Design review of a minibinder against shikimate dehydrogenase

The surface covered by the binder was a largely nonpolar patch of helical residues, edged by loops that offered exposed backbone, an arginine and an aspartate. It belonged to the NADP(+)-dependent shikimate dehydrogenase from Planctomycetota, and the binder was a 94-residue helical miniprotein. All structures and binding effects described here were predicted by computation, and none is an experimental finding.

Target sequence: MTSPALQEIIALLGCPAAGNPAQYLFERAFEAAGLDWRFLTLDVTPDRLADAINGANAMGFRGCLLSGPLRAAALPMVASSSPAATFSAAVSLIQPQPSGLMGHMTDGRGAVEALRAHIDPANAHVLIIGAGAAARATAVELSLARVAQILVCDRTPDRAASLVASLQALDGAPAAVLQWDASAEVPPQVGIVIFAVPASGPKPAVALTGIRSDLVVADFALVTQPSPVVAYAIKHGACAIDGLEIHCEKTAIDFQTLTGIEPDTDLLREALDEFLNA

Starting binder sequence: MSFADALKSVDFPKETKEKVLSFFKEKFGDDDDDDDDDDDEKKEEIAEALKNALKDNPDDLHYFSIQFLIYSPPEKLPKAKEFLKGLTKSIEKE

Structure prediction before any mutation:
């Protein structure tokens, strides 16, 4: 006997939406979970975003993922937001709740879960390169995970200082700025380095020559070839966490948040590899 | 932003949860009243309820504390930090 013919919908709202792997990953996970759900990939301009979110909610969509350009704009369009979404001022995932729409920012949780497969982040000293929304979301999740210290390095000094000030206001993990070109070496106490900057953009001196073999190095860059950072880390014997691994952990968190089912991250990695190499 | 979301993982009796939510909306939330004055009795009641809910798991206290500060308006942060300092000290005495 078939279940009632009720099909649930999740959407990616993007600007642009094309090329985003989310539909492919979610539909593979739906099939594996036995869910008769659909994932739609939809272009939405920022000036129509409120209409799109309200329309999806009115039509009973189970949730929306948002591409990077829409994430800051979505924050005032939700009724409530997670601590990470609030702290980073960005929403990557909208979840309908009885009390209204809830905004989440799951990039940081994805990074921390990827780290946990390799190292317990508790009591670790972490260097974050970048101070954008993904860096901010990762920093607050690391503070929640009880890291011992967060150093922030960004090409724009005011952005690094702003993130550090925000972290210091939480009385969580101690935070400080590491100046962009202060040293070619990762400080000796640091065991984890996280890159939350564009794959092709400028890198600080520590990224070019300073990676030690005892580091865990994570790079958000979602690229088909190992990013220059990941390639360098592997060459020098460090533990490297690529952007595919982080993206799969983030996708698993999003999937579980909207469906209540924990997906198989190996399946997600396989699907992501297929999507990116097609 | 909602203090209710910070309290989701805290296991209160229903009546106590409503009192906690009402107090936090009044003192730290969107319904801001500049008067931070003479609710010391309520503050002590709320602190005791939080202590009892949070004392058994150090991770719960940690998560609550950081979330509470994230949701606090910047002008309320000194008061929020003082409240958390008192709560933490009270729990650590146990």
């Amino acid at each position: 006997m078939t279940s009632p013919a009720l099909q649930e919908i999740i959407a990616l709202l993007g600007c642009p939406a094309a090329g985003n792997p989310a539909q492919y990953l979610f539909e593979r996970a739906f099939e594996a979970a036995g869910l008769d759900w659909r994932f739609l990939t939809l272009d939405v301009t920022p000036d129509r975003l409120a209409d799109a979110i309200n329309g999806a909610n009115a039509m009973g969509f189970r949730g929306c993922l948002l591409s990077g350009p829409l994430r800051a704009a979505a924050l005032p369009m939700v009724a409530s937001s997670s601590p990470a979404a609030t702290f980073s001022a960005a929403v990557s995932l909208i979840q309908p709740q009885p009390s209204g729409l809830m905004g989440h920012m799951t990039d940081g949780r994805g990074a921390v879960e990827a780290l946990r497969a390799h190292i317990d982040p508790a009591n670790a000293h972490v260097l974050i390169i970048g101070a954008g929304a993904a860096a901010r979301a990762t920093a607050v999740e690391l503070s929640l995970a009880r890291v011992a210290q967060i150093l922030v390095c960004d090409r724009t000094p005011d952005r690094a200082a702003s993130l550090v000030a925000s972290l210091q206001a939480l009385d969580g993990a101690p935070a400080a700025v590491l100046q962009w070109d202060a040293s070619a070496e990762v400080p000796p106490q640091v065991g984890i380095v996280i890159f939350a900057v564009p794959a092709s953009g400028p890198k600080p001196a520590v990224a070019l020559t300073g990676i030690r073999s005892d580091l865990v190095v994570a790079d958000f860059a979602l690229v088909t070839q190992p990013s220059p950072v990941v390639a360098y880390a592997i060459k020098h014997g460090a533990c490297a966490i690529d952007g595919l691994e982080i993206h799969c952990e983030k996708t698993a968190i999003d999937f579980q948040t909207l469906t209540g089912i924990e997906p198989d991250t190996d399946l997600l990695r396989e699907a992501l590899d297929e999507f990116l190499n097609a | 932003m909602s203090f209710a979301d910070a309290l989701k993982s805290v296991d209160f009796p229903k009546e106590t949860k409503e009192k906690v939510l009402s107090f936090f909306k009044e003192k730290f939330g969107d319904d801001d009243d500049d008067d931070d004055d003479d609710d010391d009795e309520k503050k002590e009641e709320i602190a005791e309820a939080l202590k009892n809910a949070l004392k058994d798991n150090p991770d719960d206290l940690h998560y609550f504390s950081i979330q509470f500060l994230i949701y606090s308006p910047p002008e309320k942060l000194p008061k929020a930090k003082e409240f958390l300092k008192g709560l933490t000290k009270s729990i650590e005495k146990e």

In the starting model, the binder's fourth helix lay across the patch. At one end, binder D59 formed a salt bridge with target R146, and the backbone of binder P58 hydrogen-bonded to the same arginine. Binder H62, Y63 and I66 gathered around target L144, while binder Q67, I70 and Y71 surrounded target P83. Binder L69 covered target L170 and D171, and K81 reached over from the binder's fifth helix to pair with that aspartate. This design was the first running best.

In terms of binding the target, L69G was predicted to make the binder inferior to the running best. The leucine, on the fourth helix, had rested against target L170 and D171, and with glycine there the binder could not be placed reliably on the target. Glycine has no side chain to bury and tends to loosen a helix, and either effect may have contributed.

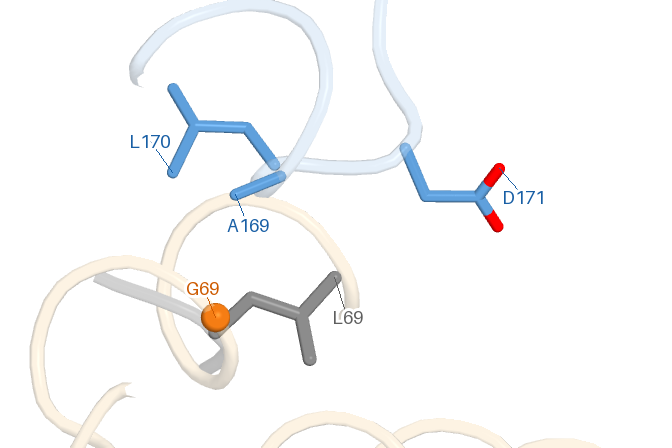
L69G beside target A169, L170 and D171, with the old side chain in gray, the new residue in orange and the target's residues in blue. Each close-up shows one of several predicted models, with close polar atoms joined by dashes; the text follows the consensus of the predictions, so the two can differ.

After Y63W, the binder was predicted to bind far more loosely. The tyrosine had leaned on target L144, whereas the tryptophan mutant gave no trustworthy bound arrangement. One reading is that the broad, rigid indole did not fit the space beside that leucine, so its extra nonpolar surface could not be put to use.

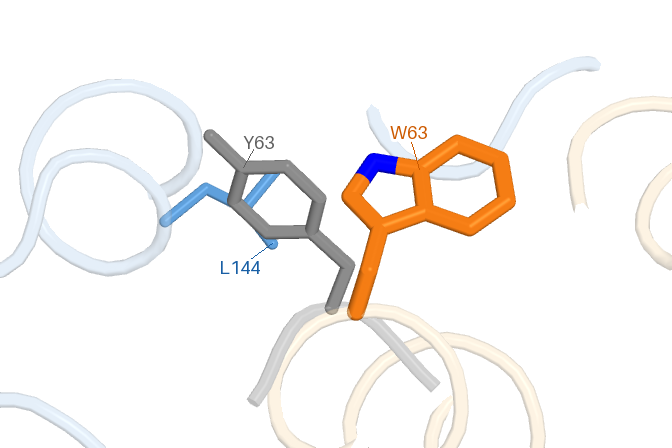
Y63W next to target L144, with the mutant laid onto the earlier design's pose.

The binder with D5N+H62Y+I70A was expected to bind the target much less avidly than the running best. Binder D5, on the first helix, had only grazed target S80. Binder H62 had hydrogen-bonded to the backbone of target S143 and L144 while lying against L144 and R146, and binder I70 had nestled among target P83, T86, F87 and L170. The mutant had no dependable docking geometry. Alanine would leave much of that hydrophobic hollow empty, but the loss could not be assigned to any single change.

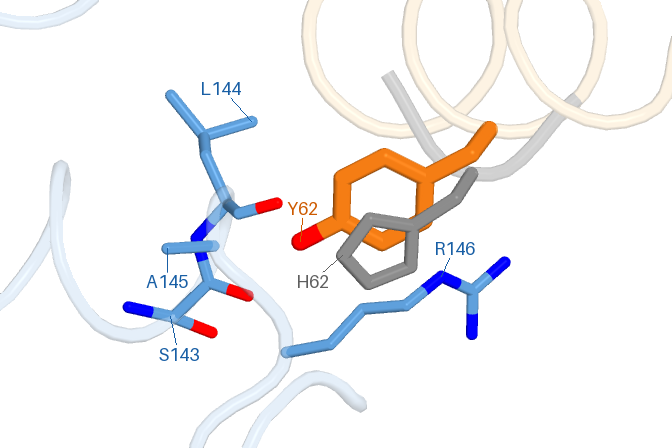
H62Y near target S143, L144, A145 and R146, with the mutant superimposed on the earlier design's pose.

Following H62L, the modelled complex showed severely impaired binding. Leucine kept some bulk at this position on the fourth helix, but its side chain could not reproduce the histidine's hydrogen bonding to the backbone of target S143 and L144. No convincing placement emerged, which suggested that this edge of the patch needed a polar partner.

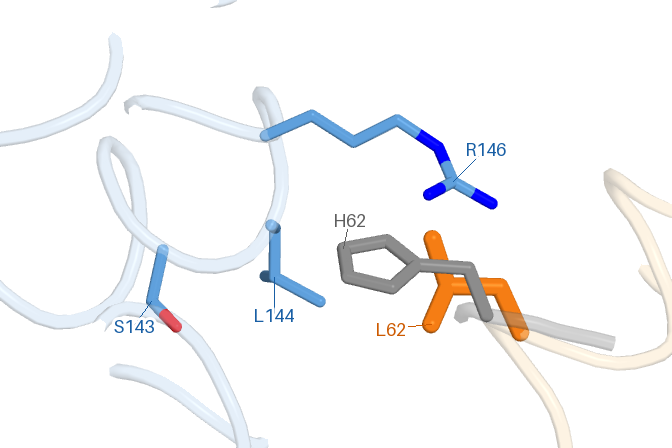
H62L overlaid on the earlier design's pose, with target S143, L144 and R146.

The next mutant was H62F; its predicted target binding was greatly diminished. Phenylalanine offered a flat ring, as histidine had, to lie against target L144 and R146, yet the binder's position again remained unresolved. A ring alone was apparently insufficient, perhaps because covering backbone polar groups without giving them a hydrogen bond is costly.

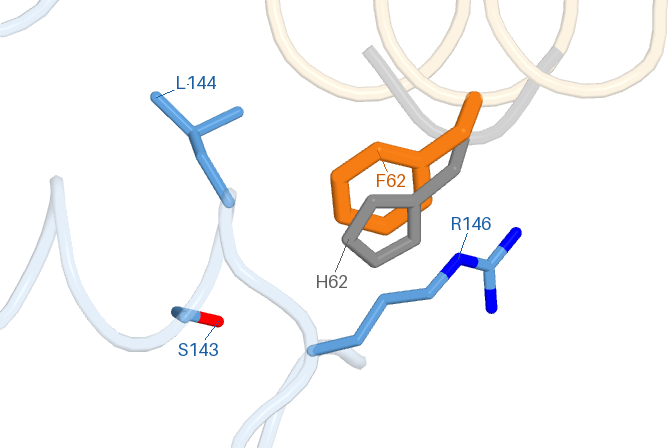
H62F overlaid on the earlier design's pose, beside target S143, L144 and R146.

As a partner for the target, the binder with L77Q was computed to be superior to the running best. This position on the fifth helix only brushed target A169, whether it held leucine or glutamine, so the contacts did not explain the gain. A polar amide may simply have suited a site at the rim better. L77Q was carried forward into the new running best.

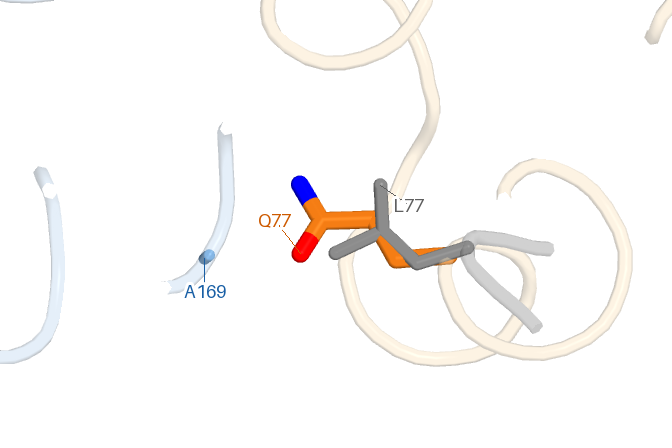
L77Q and the nearby target residue A169.

After D59E+Y71F+L84N, the binder was predicted to bind more loosely. Binder D59 had formed a salt bridge with target R146, but the longer glutamate made only glancing contact. Binder F71 still lay against target P83 and T86, although the tyrosine's hydrogen bond to the backbone of target S81 was gone. Position 84, on the binder's fifth helix, had no lasting target contact in either form. The salt bridge from binder K81 to target D171 also disappeared. Weaker charge pairing at both edges of the patch was a plausible cause, though the changes were not separated, and the set was dropped.

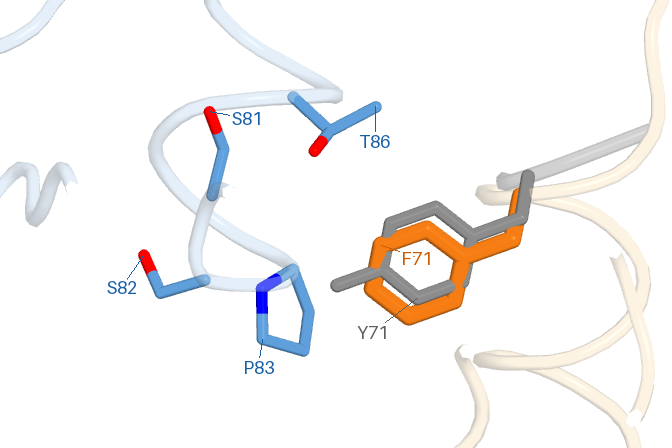
Y71F from D59E+Y71F+L84N, with target S81, S82, P83 and T86.

The binder with D11E+L21D+K42N+Y71F was expected to bind more avidly than the running best. In a binder loop, E11 reached target P83, where the shorter aspartate had made no persistent contact. Binder F71 again gave up the hydrogen bond to target S81, but now lay against S82 as well as P83 and T86. Binder positions 21 and 42, on the second and third helices, stayed off the interface. Fuller coverage around the target proline may have helped, and the tyrosine hydroxyl appeared dispensable, though no change could be credited alone. All four were carried forward.

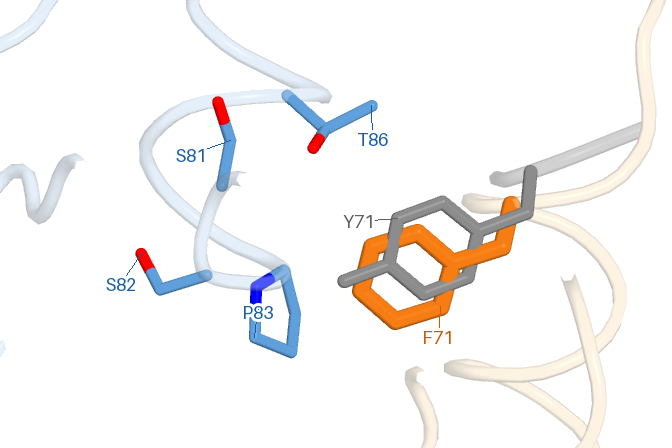
Y71F from D11E+L21D+K42N+Y71F, with target S81, S82, P83 and T86.

Following Q67W, the complex showed sharply impaired binding in the prediction. The glutamine had sat against target P83, midway along the binder's fourth helix, and with tryptophan no credible bound structure was obtained. Because this position lay between binder I66 and I70 in the heart of the interface, a much larger side chain probably kept the helix from seating.

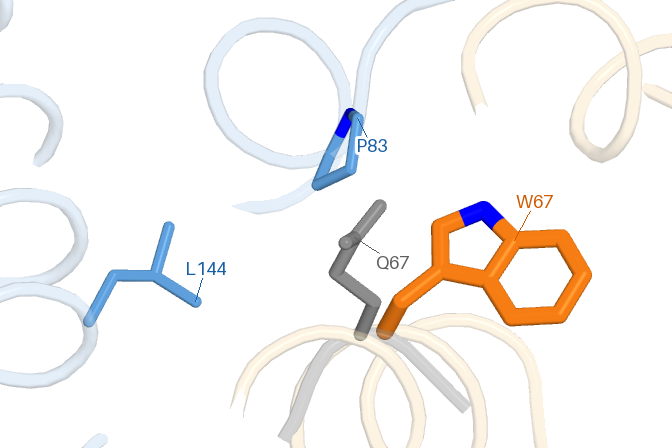
Q67W with target P83 and L144.

For the mutant Y63E+I70T+K81L, computed target binding was greatly diminished. In the running best, binder Y63 touched target L144, and binder I70 touched target P83, T86 and L170. Binder K81 paired with target D171 and hydrogen-bonded to the backbone of target A169. The mutant could not be docked with any certainty. It put an acid beside a leucine, brought a hydroxyl into a hydrophobic hollow and removed a complementary charge, and any of these could have done the harm.

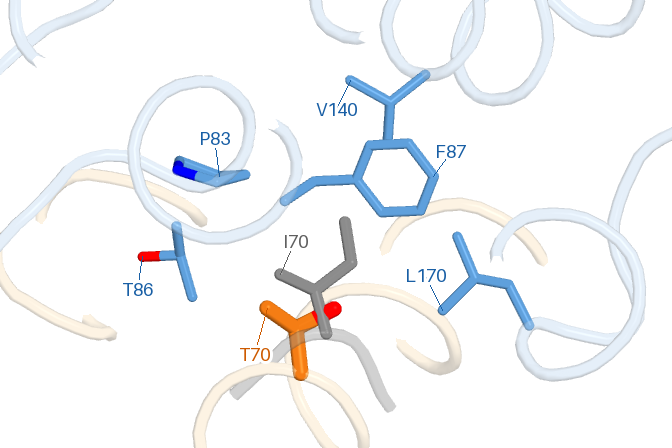
I70T among target P83, T86, F87, V140 and L170, with the mutant laid onto the earlier design's pose.

In terms of predicted target binding, N57D left the binder far inferior to the running best. Neither residue at this loop position made sustained contact with the target, so the contacts offered no explanation. The new negative charge sat just ahead of the fourth helix, close in sequence to several binder aspartates, and might have disturbed the loop, but that was conjecture.

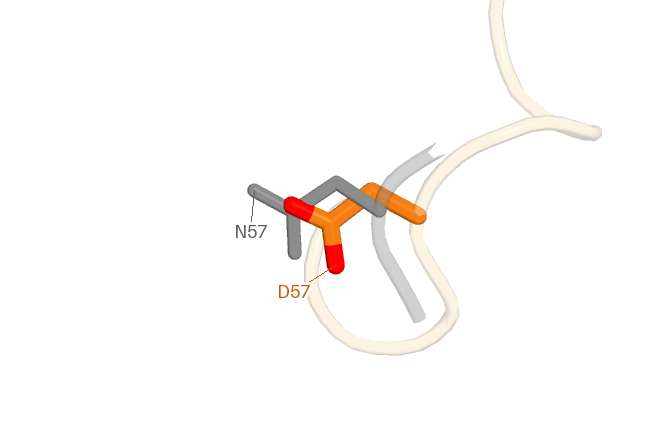
N57D in the binder, with no target residue close enough to be drawn.

After D40E+K51V+Q77L+E94S, the binder was predicted to bind about as before. Binder positions 40 and 51 on the third helix and position 94 at the chain's end remained clear of the target. The restored L77 skimmed target A169 just as glutamine had, and binder I70 regained a contact with target F87. Undoing L77Q carried no evident cost in this company, so its earlier benefit may have depended on context. The running best kept Q77 and took none of these changes.

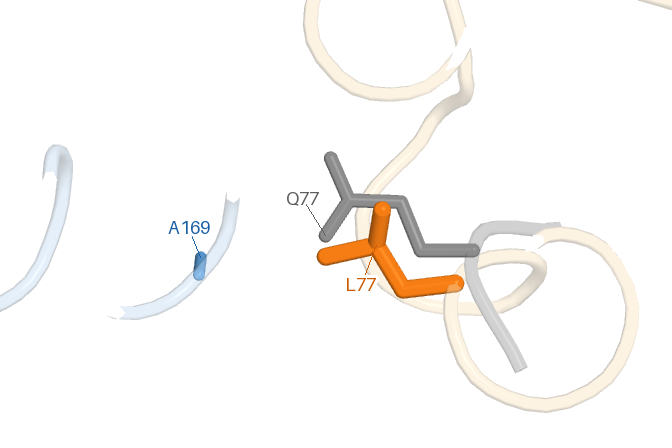
Q77L beside target A169.

The binder with L69I was expected to bind about as avidly as the running best. Leucine at this stage rested on target L170, and isoleucine did the same. Set beside the glycine result, this suggested that the position benefited from a sizeable aliphatic side chain but cared little about its branching. L69 was retained.

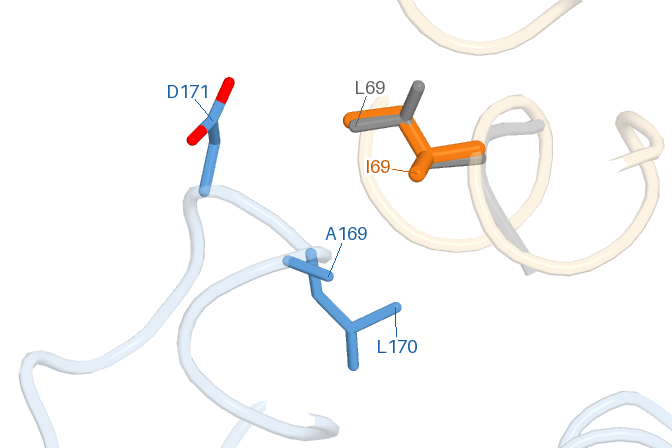
L69I with target A169, L170 and D171.

Following Y63R+S65R+T88V, the modelled complex showed greatly improved binding. Binder R63 kept the contact with target L144, presumably through the flexible hydrocarbon stretch of its side chain. Binder S65 had made no stable contact, whereas R65 stretched from the fourth helix to hydrogen-bond with the backbone of target D171. Binder position 88, on the fifth helix, stayed off the target, and binder H62 recovered its packing against target L144. The new hydrogen bond, with positive charge near an acidic target residue, was an attractive explanation, although no mutant isolated it. All three changes entered the running best.

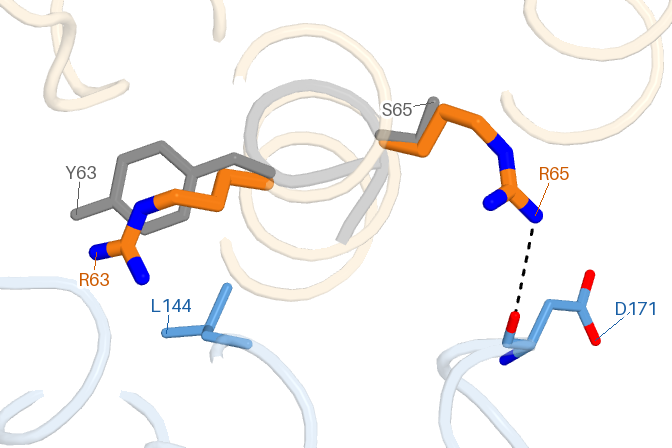
Y63R and S65R with target L144 and D171.

In the mutant S9G+I70V+P78E, predicted target binding was roughly preserved. Binder V70 met target P83, T86, F87 and L170 just as isoleucine had, so a slightly smaller branched hydrophobe seemed adequate for the hollow. Binder G9, on the first helix, came into faint contact with target P83, while position 78 on the fifth helix remained uninvolved. The running best was unchanged.

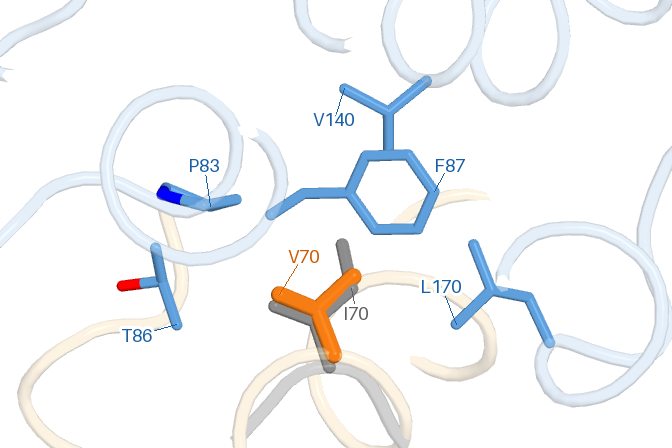
I70V among target P83, T86, F87, V140 and L170.

For binding the target, H62Y+R65M+L69I+F71L was predicted to put the binder on par with the running best. Binder Y62 kept the hydrogen bond to the backbone of target S143 and the packing against L144 and R146, and also reached G172. Tyrosine could therefore serve here, which hinted that its earlier failure owed more to the accompanying changes or the older background. Binder M65 lost the hydrogen bond to target D171, binder I69 touched only target L170, and binder L71 only target P83. Elsewhere, binder K81 stopped packing against target D171, binder Q67 gained target L144, and binder E11 formed a salt bridge with target R109 while approaching the like-charged target E141. Gains and losses may have cancelled, and the set was not adopted.

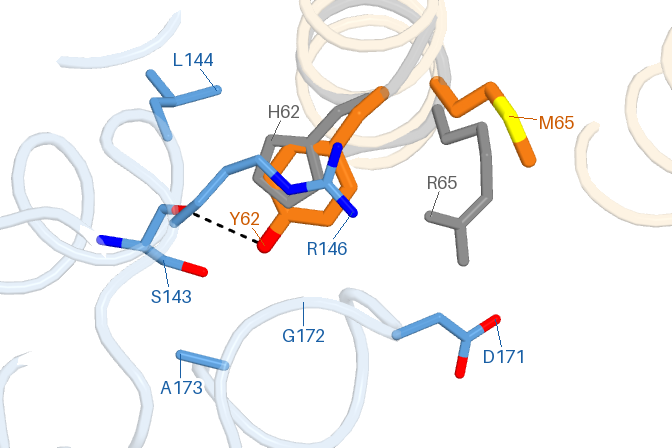
H62Y and R65M with target S143, L144, R146, D171, G172 and A173.

The best design overall was thus the one reached with Y63R+S65R+T88V. It differed from the start by D11E+L21D+K42N+Y63R+S65R+Y71F+L77Q+T88V and was predicted to bind far better.

Final binder sequence: MSFADALKSVEFPKETKEKVDSFFKEKFGDDDDDDDDDDDENKEEIAEALKNALKDNPDDLHRFRIQFLIFSPPEKQPKAKEFLKGLVKSIEKE

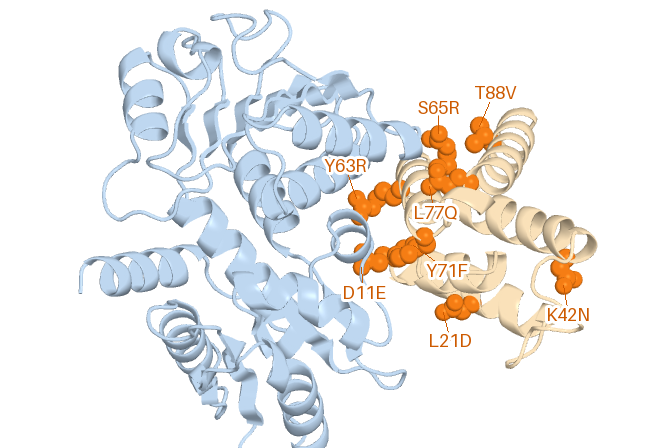
The whole final complex, with the target in pale blue, the binder in pale orange and the side chains that differ from the start as orange spheres.

Taken together, the predictions favored a binder whose fourth helix laid an aliphatic core of I66, L69 and I70 over target P83, T86, F87, L144 and L170. Isoleucine was tolerated at binder position 69 and valine at 70, while binder Q67, F71 and E11 completed the cover around the target proline. Binder position 62 appeared to need a ring that could also hydrogen-bond to the target backbone, meaning histidine or, in a suitable background, tyrosine. At the rim, the favored design paired binder D59 with target R146, directed binder R65 and K81 toward target D171, and rested binder R63 on target L144. The predictions disfavored tryptophan at binder positions 63 and 67, leucine or phenylalanine at 62, glycine at 69 and aspartate at 57. Less certainly, since they appeared only in combinations, they also argued against alanine or threonine at 70, glutamate at 59 or 63, asparagine at 84 and removal of the lysine at 81.